Shaping an antibody interface against a ParE-like toxin

The surface covered by this antibody Fv combined a partly nonpolar helix face, lysine-rich strands and the loops beside them. It belonged to a bacterial ParE-like toxin domain-containing protein from a type II toxin-antitoxin system.

Target sequence: MALKILSTPTFNRVVKKMPARDKKVVDQVVMEITAAPAIGKEKKGDLAGVFVFKFKINKQETLLAYRLLPDKRKPQEVVLLNIGSHENFYTIMKR

Starting design: VH: EVQLVQSGAEVKKPGASVKVSCKASGYTFTIYFMHWVRQAPGQGLEWIGYIYLAYGDTTYRRKFQGRVTMTADTSTSTVYMELSSLRSEDTAVYYCARPVSWGEGEDYWGQGTLVTVSS VL: DVQVTQSPSSLSASVGDRVTITCRSSQSLYDYDGDSSLSWYLHKPGKAPQLLIYEASSRASGVPDRFSGSGSGTDFTLTISSLQPEDFATYYCQQSKSEYYTFGQGTKVEIK

In silico complex, binder last:
Amino acid sequence: MALKILSTPTFNRVVKKMPARDKKVVDQVVMEITAAPAIGKEKKGDLAGVFVFKFKINKQETLLAYRLLPDKRKPQEVVLLNIGSHENFYTIMKR
Amino acid sequence: EVQLVQSGAEVKKPGASVKVSCKASGYTFTIYFMHWVRQAPGQGLEWIGYIYLAYGDTTYRRKFQGRVTMTADTSTSTVYMELSSLRSEDTAVYYCARPVSWGEGEDYWGQGTLVTVSS
Amino acid sequence: DVQVTQSPSSLSASVGDRVTITCRSSQSLYDYDGDSSLSWYLHKPGKAPQLLIYEASSRASGVPDRFSGSGSGTDFTLTISSLQPEDFATYYCQQSKSEYYTFGQGTKVEIK
């Protein structure tokens, strides 16, 4: 069964500006996360419960942050929180 | 489940080329790197290079630049490594590998392919 | 290119011994998140390499807790707290910060 996918305005805004080729890669990453939700690194502290997956868009290391709801053991939904390079990635999410 | 299955052993003469295959299953292989690593008899592990299929990006260790080519067939989920101008010191077991993802506690290796270069 | 150098190249030990292997990188392996991109592998002839430790100190799935990794930046250590018969193998450190897999020279752990 496929997990339900939700996304934030922050995530949507970044993806909207991407060329079609890059959006296709993001779609493939989202597919992988829904098939294997534990592949992201679970963050701690202020970002507890947030998972981050690293991949590349045009040779640039790119992060995708997500939550698993209601919990990581039996998730029903993936909430896509943010996507971008390392600079300010976590700062934006802590707000 | 993730599996990497490599082609069978090869025997080659010096100056020839070899093309080793690695078929991937159980994951979205286009968004992961596929690395090639070899081990010659009595030697350590030696990284050869990688391919990232989403953009067709390849990177090769300098010593192999010009002799190695990595390609893929997305319709069969198969990666190829071709090594040309073979020498006896290229005799080795060649592995394909999907590296551990940041945060994921597993990597995956093919079973290895013995390439023997002898006159 | 980032170089990693292991020490010692070989050692002899008995079952039950504490074993320590070191790895030094020519450049810092810190990433933006403060993790160190350093892995430890166990390798036996005729088998694919086995991941033991990733990100300097995280144990891979299914790896016994007698294996531990420590260190950061440029200096790293693999410790086997009580050596078992199946642990006689060659161990490699490997860096991945530069997107190259760079392996150390290996440390062969032998009986006696």
């Amino acid at each position: 069964m496929a997990l339900k996918i939700l996304s934030t305005p922050t995530f949507n805004r970044v993806v909207k500006k991407m060329p079609a080729r890059d959006k296709k890669v993001v779609d493939q990453v989202v597919m992988e996360i829904t098939a294997a939700p534990a592949i992201g690194k679970e963050k701690k502290g202020d970002l507890a419960g947030v998972f981050v997956f690293k991949f590349k868009i045009n040779k640039q290391e790119t992060l995708l942050a997500y939550r698993l709801l209601p919990d990581k053991r039996k998730p029903q939904e993936v909430v896509l929180l943010n996507i971008g390079s390392h600079e300010n990635f976590y700062t934006i999410m802590k707000r | 489940e993730v599996q990497l299955v490599q082609s069978g052993a090869e025997v080659k003469k010096p100056g020839a080329s070899v093309k080793v295959s690695c078929k991937a299953s159980g994951y979205t292989f286009t968004i992961y790197f596929m690395h090639w690593v070899r081990q010659a008899p009595g030697q350590g592990l030696e990284w050869i290079g990688y391919i990232y299929l989403a953009y067709g990006d390849t990177t090769y260790r300098r010593k192999f630049q010009g002799r190695v080519t990595m390609t893929a067939d997305t319709s069969t989920s198969t990666v190829y490594m071709e090594l040309s101008s073979l020498r006896s010191e290229d005799t080795a077991v060649y592995y394909c590998a999907r590296p551990v993802s940041w945060g994921e506690g597993e990597d995956y290796w093919g079973q290895g392919t013995l390439v023997t270069v002898s006159s | 290119d980032v170089q990693v150098t292991q020490s010692p190249s070989s050692l002899s030990a008995s079952v039950g011994d504490r074993v320590t292997i070191t790895c030094r990188s020519s450049q810092s392996l810190y990433d933006y998140d403060g993790d160190s991109s350093l892995s430890w592998y166990l390798h036996k002839p005729g088998k694919a390499p086995q991941l033991l430790i990733y990100e300097a100190s995280s144990r891979a799935s299914g790896v016994p807790d007698r294996f531990s990794g420590s260190g950061s930046g440029t200096d790293f250590t693999l410790t086997i707290s009580s050596l078992q018969p199946e642990d006689f193998a060659t161990y490699y450190c490997q860096q991945s910060k530069s997107e190259y897999y760079t392996f150390g020279q290996g440390t062969k752990v032998e009986i006696k």

All structures and changes in binding were computed, not measured. HC and LC mark the binder's heavy and light chains, residues without a prefix belong to the target, and numbering is sequential along each chain. Each variant was compared with its parent, the best design up to that point.

1. HC Y55S + LC D33P replaced a tyrosine that lay against R21, V25, I57 and N58 and hydrogen-bonded to D22, and an aspartate that paired with K54 and hydrogen-bonded to Y90. The variant was predicted to destabilize the complex severely. No reliable binding geometry emerged, so the cause was uncertain, but serine cannot cover a ring's surface and proline cannot form a salt bridge.

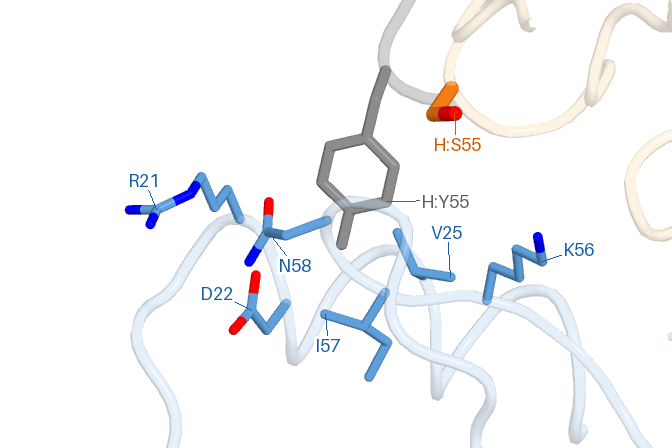
HC Y55S, with the old side chain gray, the new one orange and target residues including D22, V25 and I57 blue. The close-ups each come from a single predicted structure, whose polar contacts are dashed; the text counts only contacts that most of the models share.

2. In HC T30Q + HC Y52W + HC D57W, the threonine had hydrogen-bonded to Q28, the tyrosine had rested on K56 and bonded to its backbone, and the aspartate had touched K59. These replacements were expected to hurt greatly. The binder could not be placed with confidence, perhaps because the larger side chains crowded the interface.

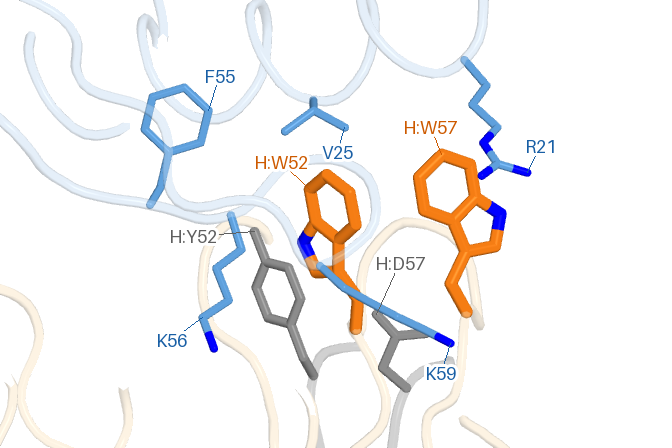
HC Y52W + HC D57W near target F55, K56 and K59.

3. HC S101A + LC D33I changed a serine with no lasting target contact and the aspartate that engaged K54 and Y90. By the score, this variant was far inferior. Its contacts could not be established, but losing the charge opposite K54 was a plausible cause, shared with variant 1.

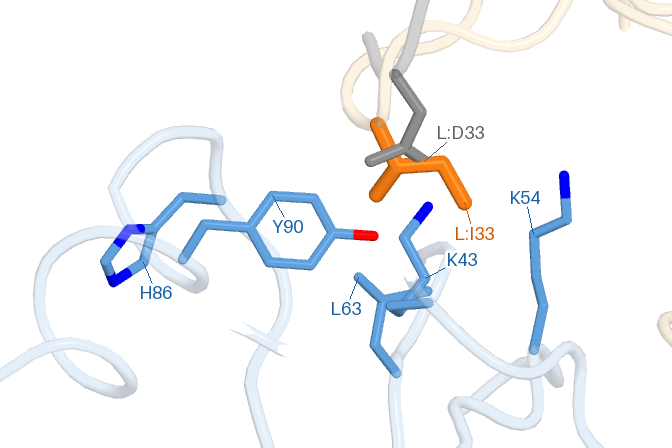
LC D33I near target K54, H86 and Y90.

4. HC Y52L + HC Y55E exchanged the tyrosine on K56 and the one spanning R21, D22, V25, I57 and N58. The pair was predicted to be very harmful, and the model settled on no dependable arrangement. Both rings were gone, and the glutamate may also have been repelled by D22.

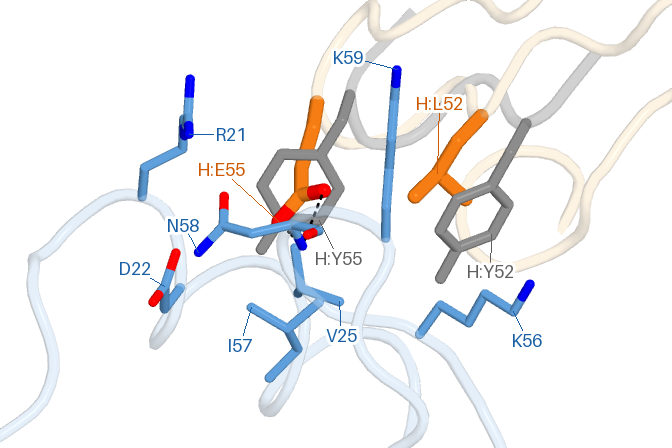
HC Y52L + HC Y55E near target D22, V25, K56 and I57.

5. HC Y55D + LC Y32I replaced that same spanning tyrosine and another that leaned on H86. The modelled interface deteriorated. HC D55 only grazed N58 and K59, while LC I32 contacted H86 and Y90. Elsewhere, HC A54 met V25 and HC D57 paired with K59, but LC D33 lost its salt bridge to K54. The gains apparently could not make up for that bridge and the broad coverage of HC Y55.

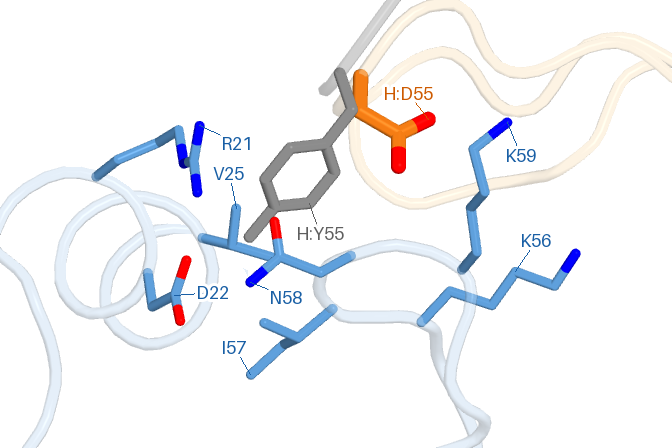
HC Y55D near target D22, V25, N58 and K59.

6. In HC Y32V + HC D57E + HC W102I, the tyrosine had contacted E32 and F53, hydrogen-bonding to the former. The aspartate had touched K59, and the tryptophan had covered K41, V52 and K54. The combination was expected to hurt badly and yielded no trustworthy pose. Small branched side chains may have been poor substitutes for broad aromatic faces.

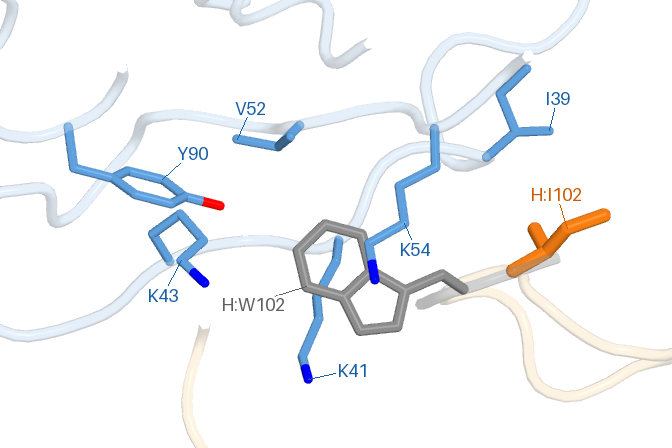
HC W102I, laid onto the parent's pose, near target K41, V52 and K54.

7. HC T28V + HC Y32F removed hydroxyl groups that hydrogen-bonded to E32. The threonine had also lain against Q28 and E32, and the tyrosine against E32 and F53. The modelled interface improved, and this variant became the parent. HC V28 kept its backbone bond to E32 and added M31 to its packing, while HC F32 added I39. Extra nonpolar contact probably outweighed hydrogen bonds that water could also supply, though neither replacement was tested alone.

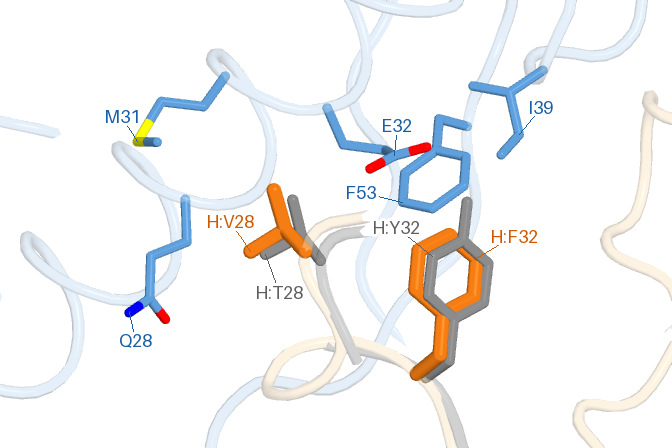
HC T28V + HC Y32F near target M31, E32, I39 and F53.

8. HC G103Y + LC Y32H altered a glycine whose backbone hydrogen-bonded to that of I39, and the tyrosine on H86. A large destabilization of the complex was predicted. LC H32 still touched H86, but HC Y103 rested on A38 without the backbone bond, and HC E104 lost contact with I39. The loop may have needed glycine's small size or flexibility to approach closely.

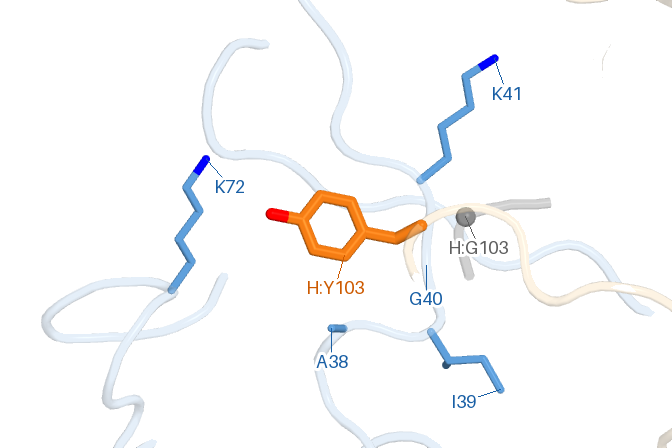
HC G103Y near target A38, I39 and G40.

9. HC I31Y + HC W102K replaced the isoleucine seated on Q28, V29 and E32 and the tryptophan over K41, V52 and K54. The result was far inferior to the parent by the score. Without a credible pose the reasons remained guesses: tyrosine may have been too large for the helix face, and lysine would have faced like charges.

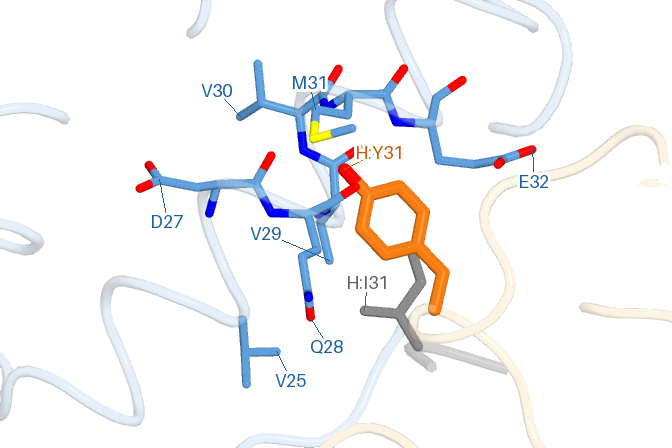
HC I31Y, laid onto the parent's pose, near target Q28, V29 and E32.

10. HC F33D + HC P99L + HC S101L changed a phenylalanine against K56, a proline with no persistent target contact and a serine touching I39. Together they were predicted to stabilize the complex, and all were carried forward. HC D33 formed a salt bridge with K56, and HC Y50 gained a hydrogen bond to the same lysine. HC L101 met F53, while HC L99 still had no steady partner. Pairing the lysine's charge was an attractive explanation, but the leucines may have contributed.

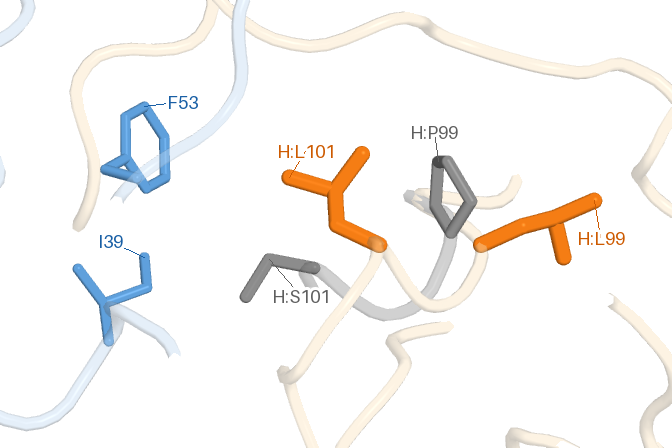
HC P99L + HC S101L with target I39 and F53.

11. HC Y52W + LC Y32N replaced the tyrosine that held K56 through packing and a bond to its backbone, and the tyrosine beside H86. The modelled interface deteriorated sharply. HC W52 spread over K56, I57 and N58 without the backbone bond, and HC Y50 lost its bond to K56. LC N32 stayed on H86 and hydrogen-bonded to E61, and LC D33 bonded to H86. The disrupted polar network at K56 probably mattered more than these additions.

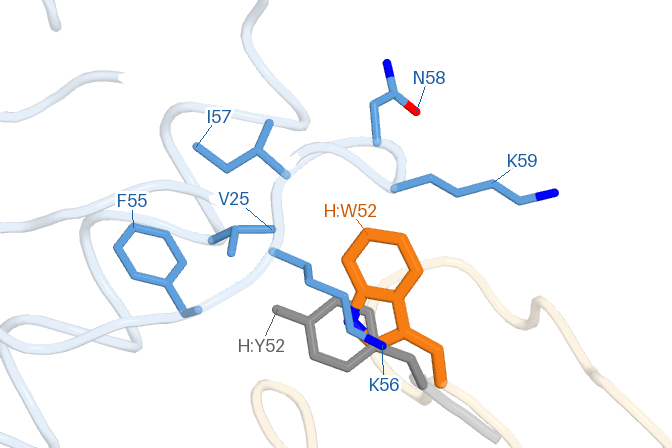
HC Y52W near target K56, I57 and N58.

12. In HC L53P + HC E104N, the leucine had made no regular target contact and the glutamate had only brushed I39. This variant was expected to help and became the new parent. HC N104 hydrogen-bonded to the I39 backbone, and HC I31 took over contact with F53 from HC L101. Unlike a carboxylate, an amide can donate a hydrogen bond, which may have suited this site. HC P53 did not steadily touch the target, so contacts could not explain any part it played.

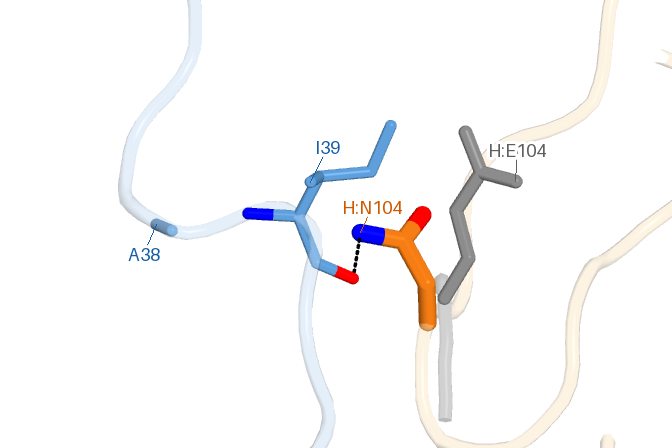
HC E104N near target A38 and I39.

13. HC V28Q + HC W102F exchanged the valine on Q28, M31 and E32 and the tryptophan on K41, V52 and K54. The pair was predicted to be harmless but no real help, so the parent stayed. HC Q28 retained M31, E32 and the backbone bond to E32 but lost target Q28, and HC L101 regained F53. HC F102 kept the tryptophan's partners, suggesting that a smaller ring sufficed.

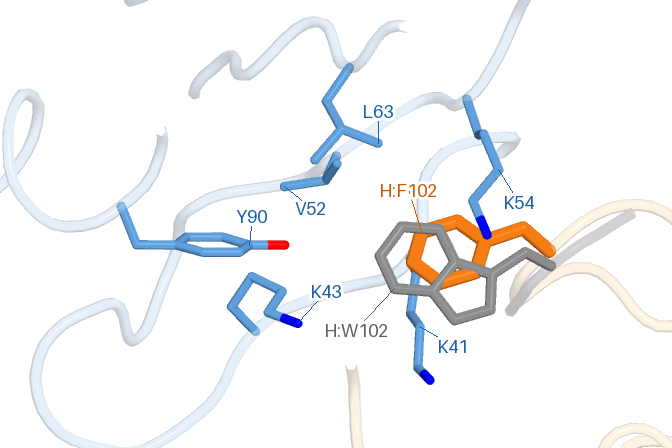
HC W102F near target K41, V52 and K54.

14. HC D33E + LC Y32R lengthened the acid paired with K56 and replaced the tyrosine on H86. By the score it was about level with the parent, which was retained. HC E33 preserved the salt bridge and LC R32 lay on H86, so both apparently filled the old roles. LC D33 regained a bridge to K54, absent in the parent, and bonded to H86, while HC I31 lost F53.

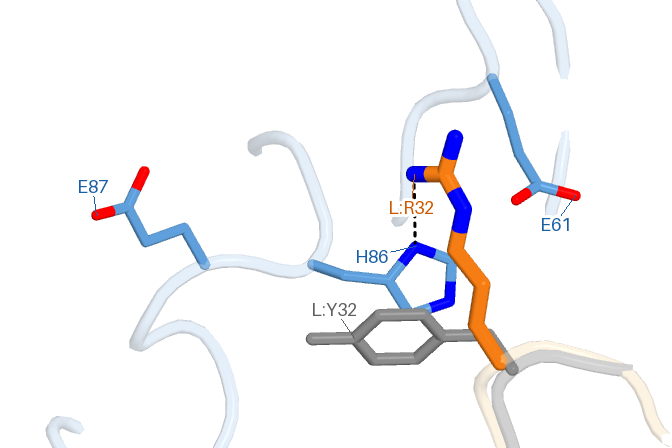
LC Y32R near target E61, H86 and E87.

15. HC L101H + LC Y32R changed a leucine that skimmed I39 and F53, and again the tyrosine on H86. Predicted binding was essentially unchanged, and neither replacement was kept. HC H101 rested on F53 and hydrogen-bonded to the K54 backbone, LC R32 contacted H86, and LC D33 paired with K54. The contacts did not explain why these additions brought no gain.

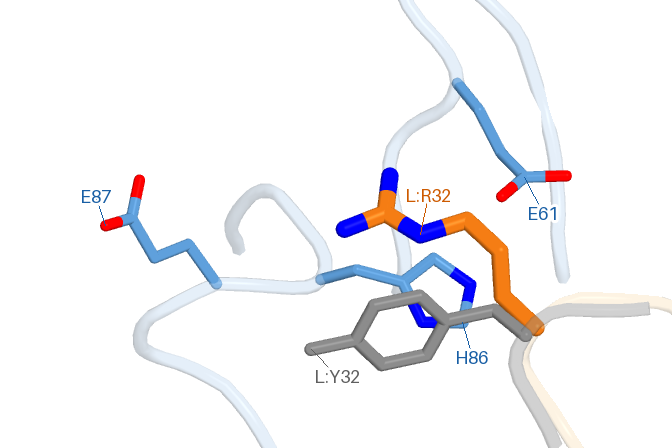
LC Y32R with target E61, H86 and E87.

The best design overall was variant 12, far superior to the start by the score and with a confidently modelled interface. It carried HC T28V + HC Y32F + HC F33D + HC L53P + HC P99L + HC S101L + HC E104N, with the light chain unchanged.

Final design: VH: EVQLVQSGAEVKKPGASVKVSCKASGYVFTIFDMHWVRQAPGQGLEWIGYIYPAYGDTTYRRKFQGRVTMTADTSTSTVYMELSSLRSEDTAVYYCARLVLWGNGEDYWGQGTLVTVSS VL: DVQVTQSPSSLSASVGDRVTITCRSSQSLYDYDGDSSLSWYLHKPGKAPQLLIYEASSRASGVPDRFSGSGSGTDFTLTISSLQPEDFATYYCQQSKSEYYTFGQGTKVEIK

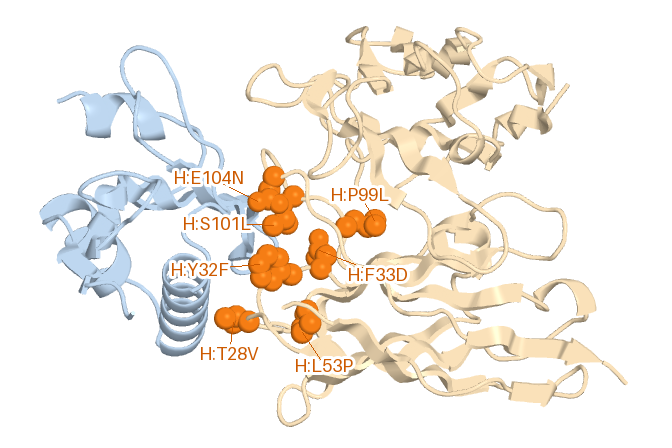
The whole final complex, with the target pale blue, the binder pale orange and side chains that differ from the start as orange spheres.

For this target, the predictions favored nonpolar side chains at HC 28, 31 and 32, against the Q28 to E32 helix face and nearby I39 and F53, although glutamine was tolerated at HC 28. They favored polar partners for the lysines: aspartate or glutamate at HC 33 with HC Y50 and HC Y52 around K56, and LC D35 and LC E55 opposite K41. Aromatic rings covered the broader patches, with tyrosine at HC 55 over V25 and I57, and tryptophan or phenylalanine at HC 102 over K41, V52 and K54. At the I39 backbone, the preferred pairing was HC G103 with HC N104.

Since replacements always came in groups, the warnings about individual positions were inferences. The predictions argued against replacing HC Y52 or HC Y55, removing the ring at HC 102 or the acid at LC 33, and adding bulk at HC 31 or HC 103. They favored matching each patch's chemistry and preserving hydrogen bonds to the target backbone over simply adding contacts.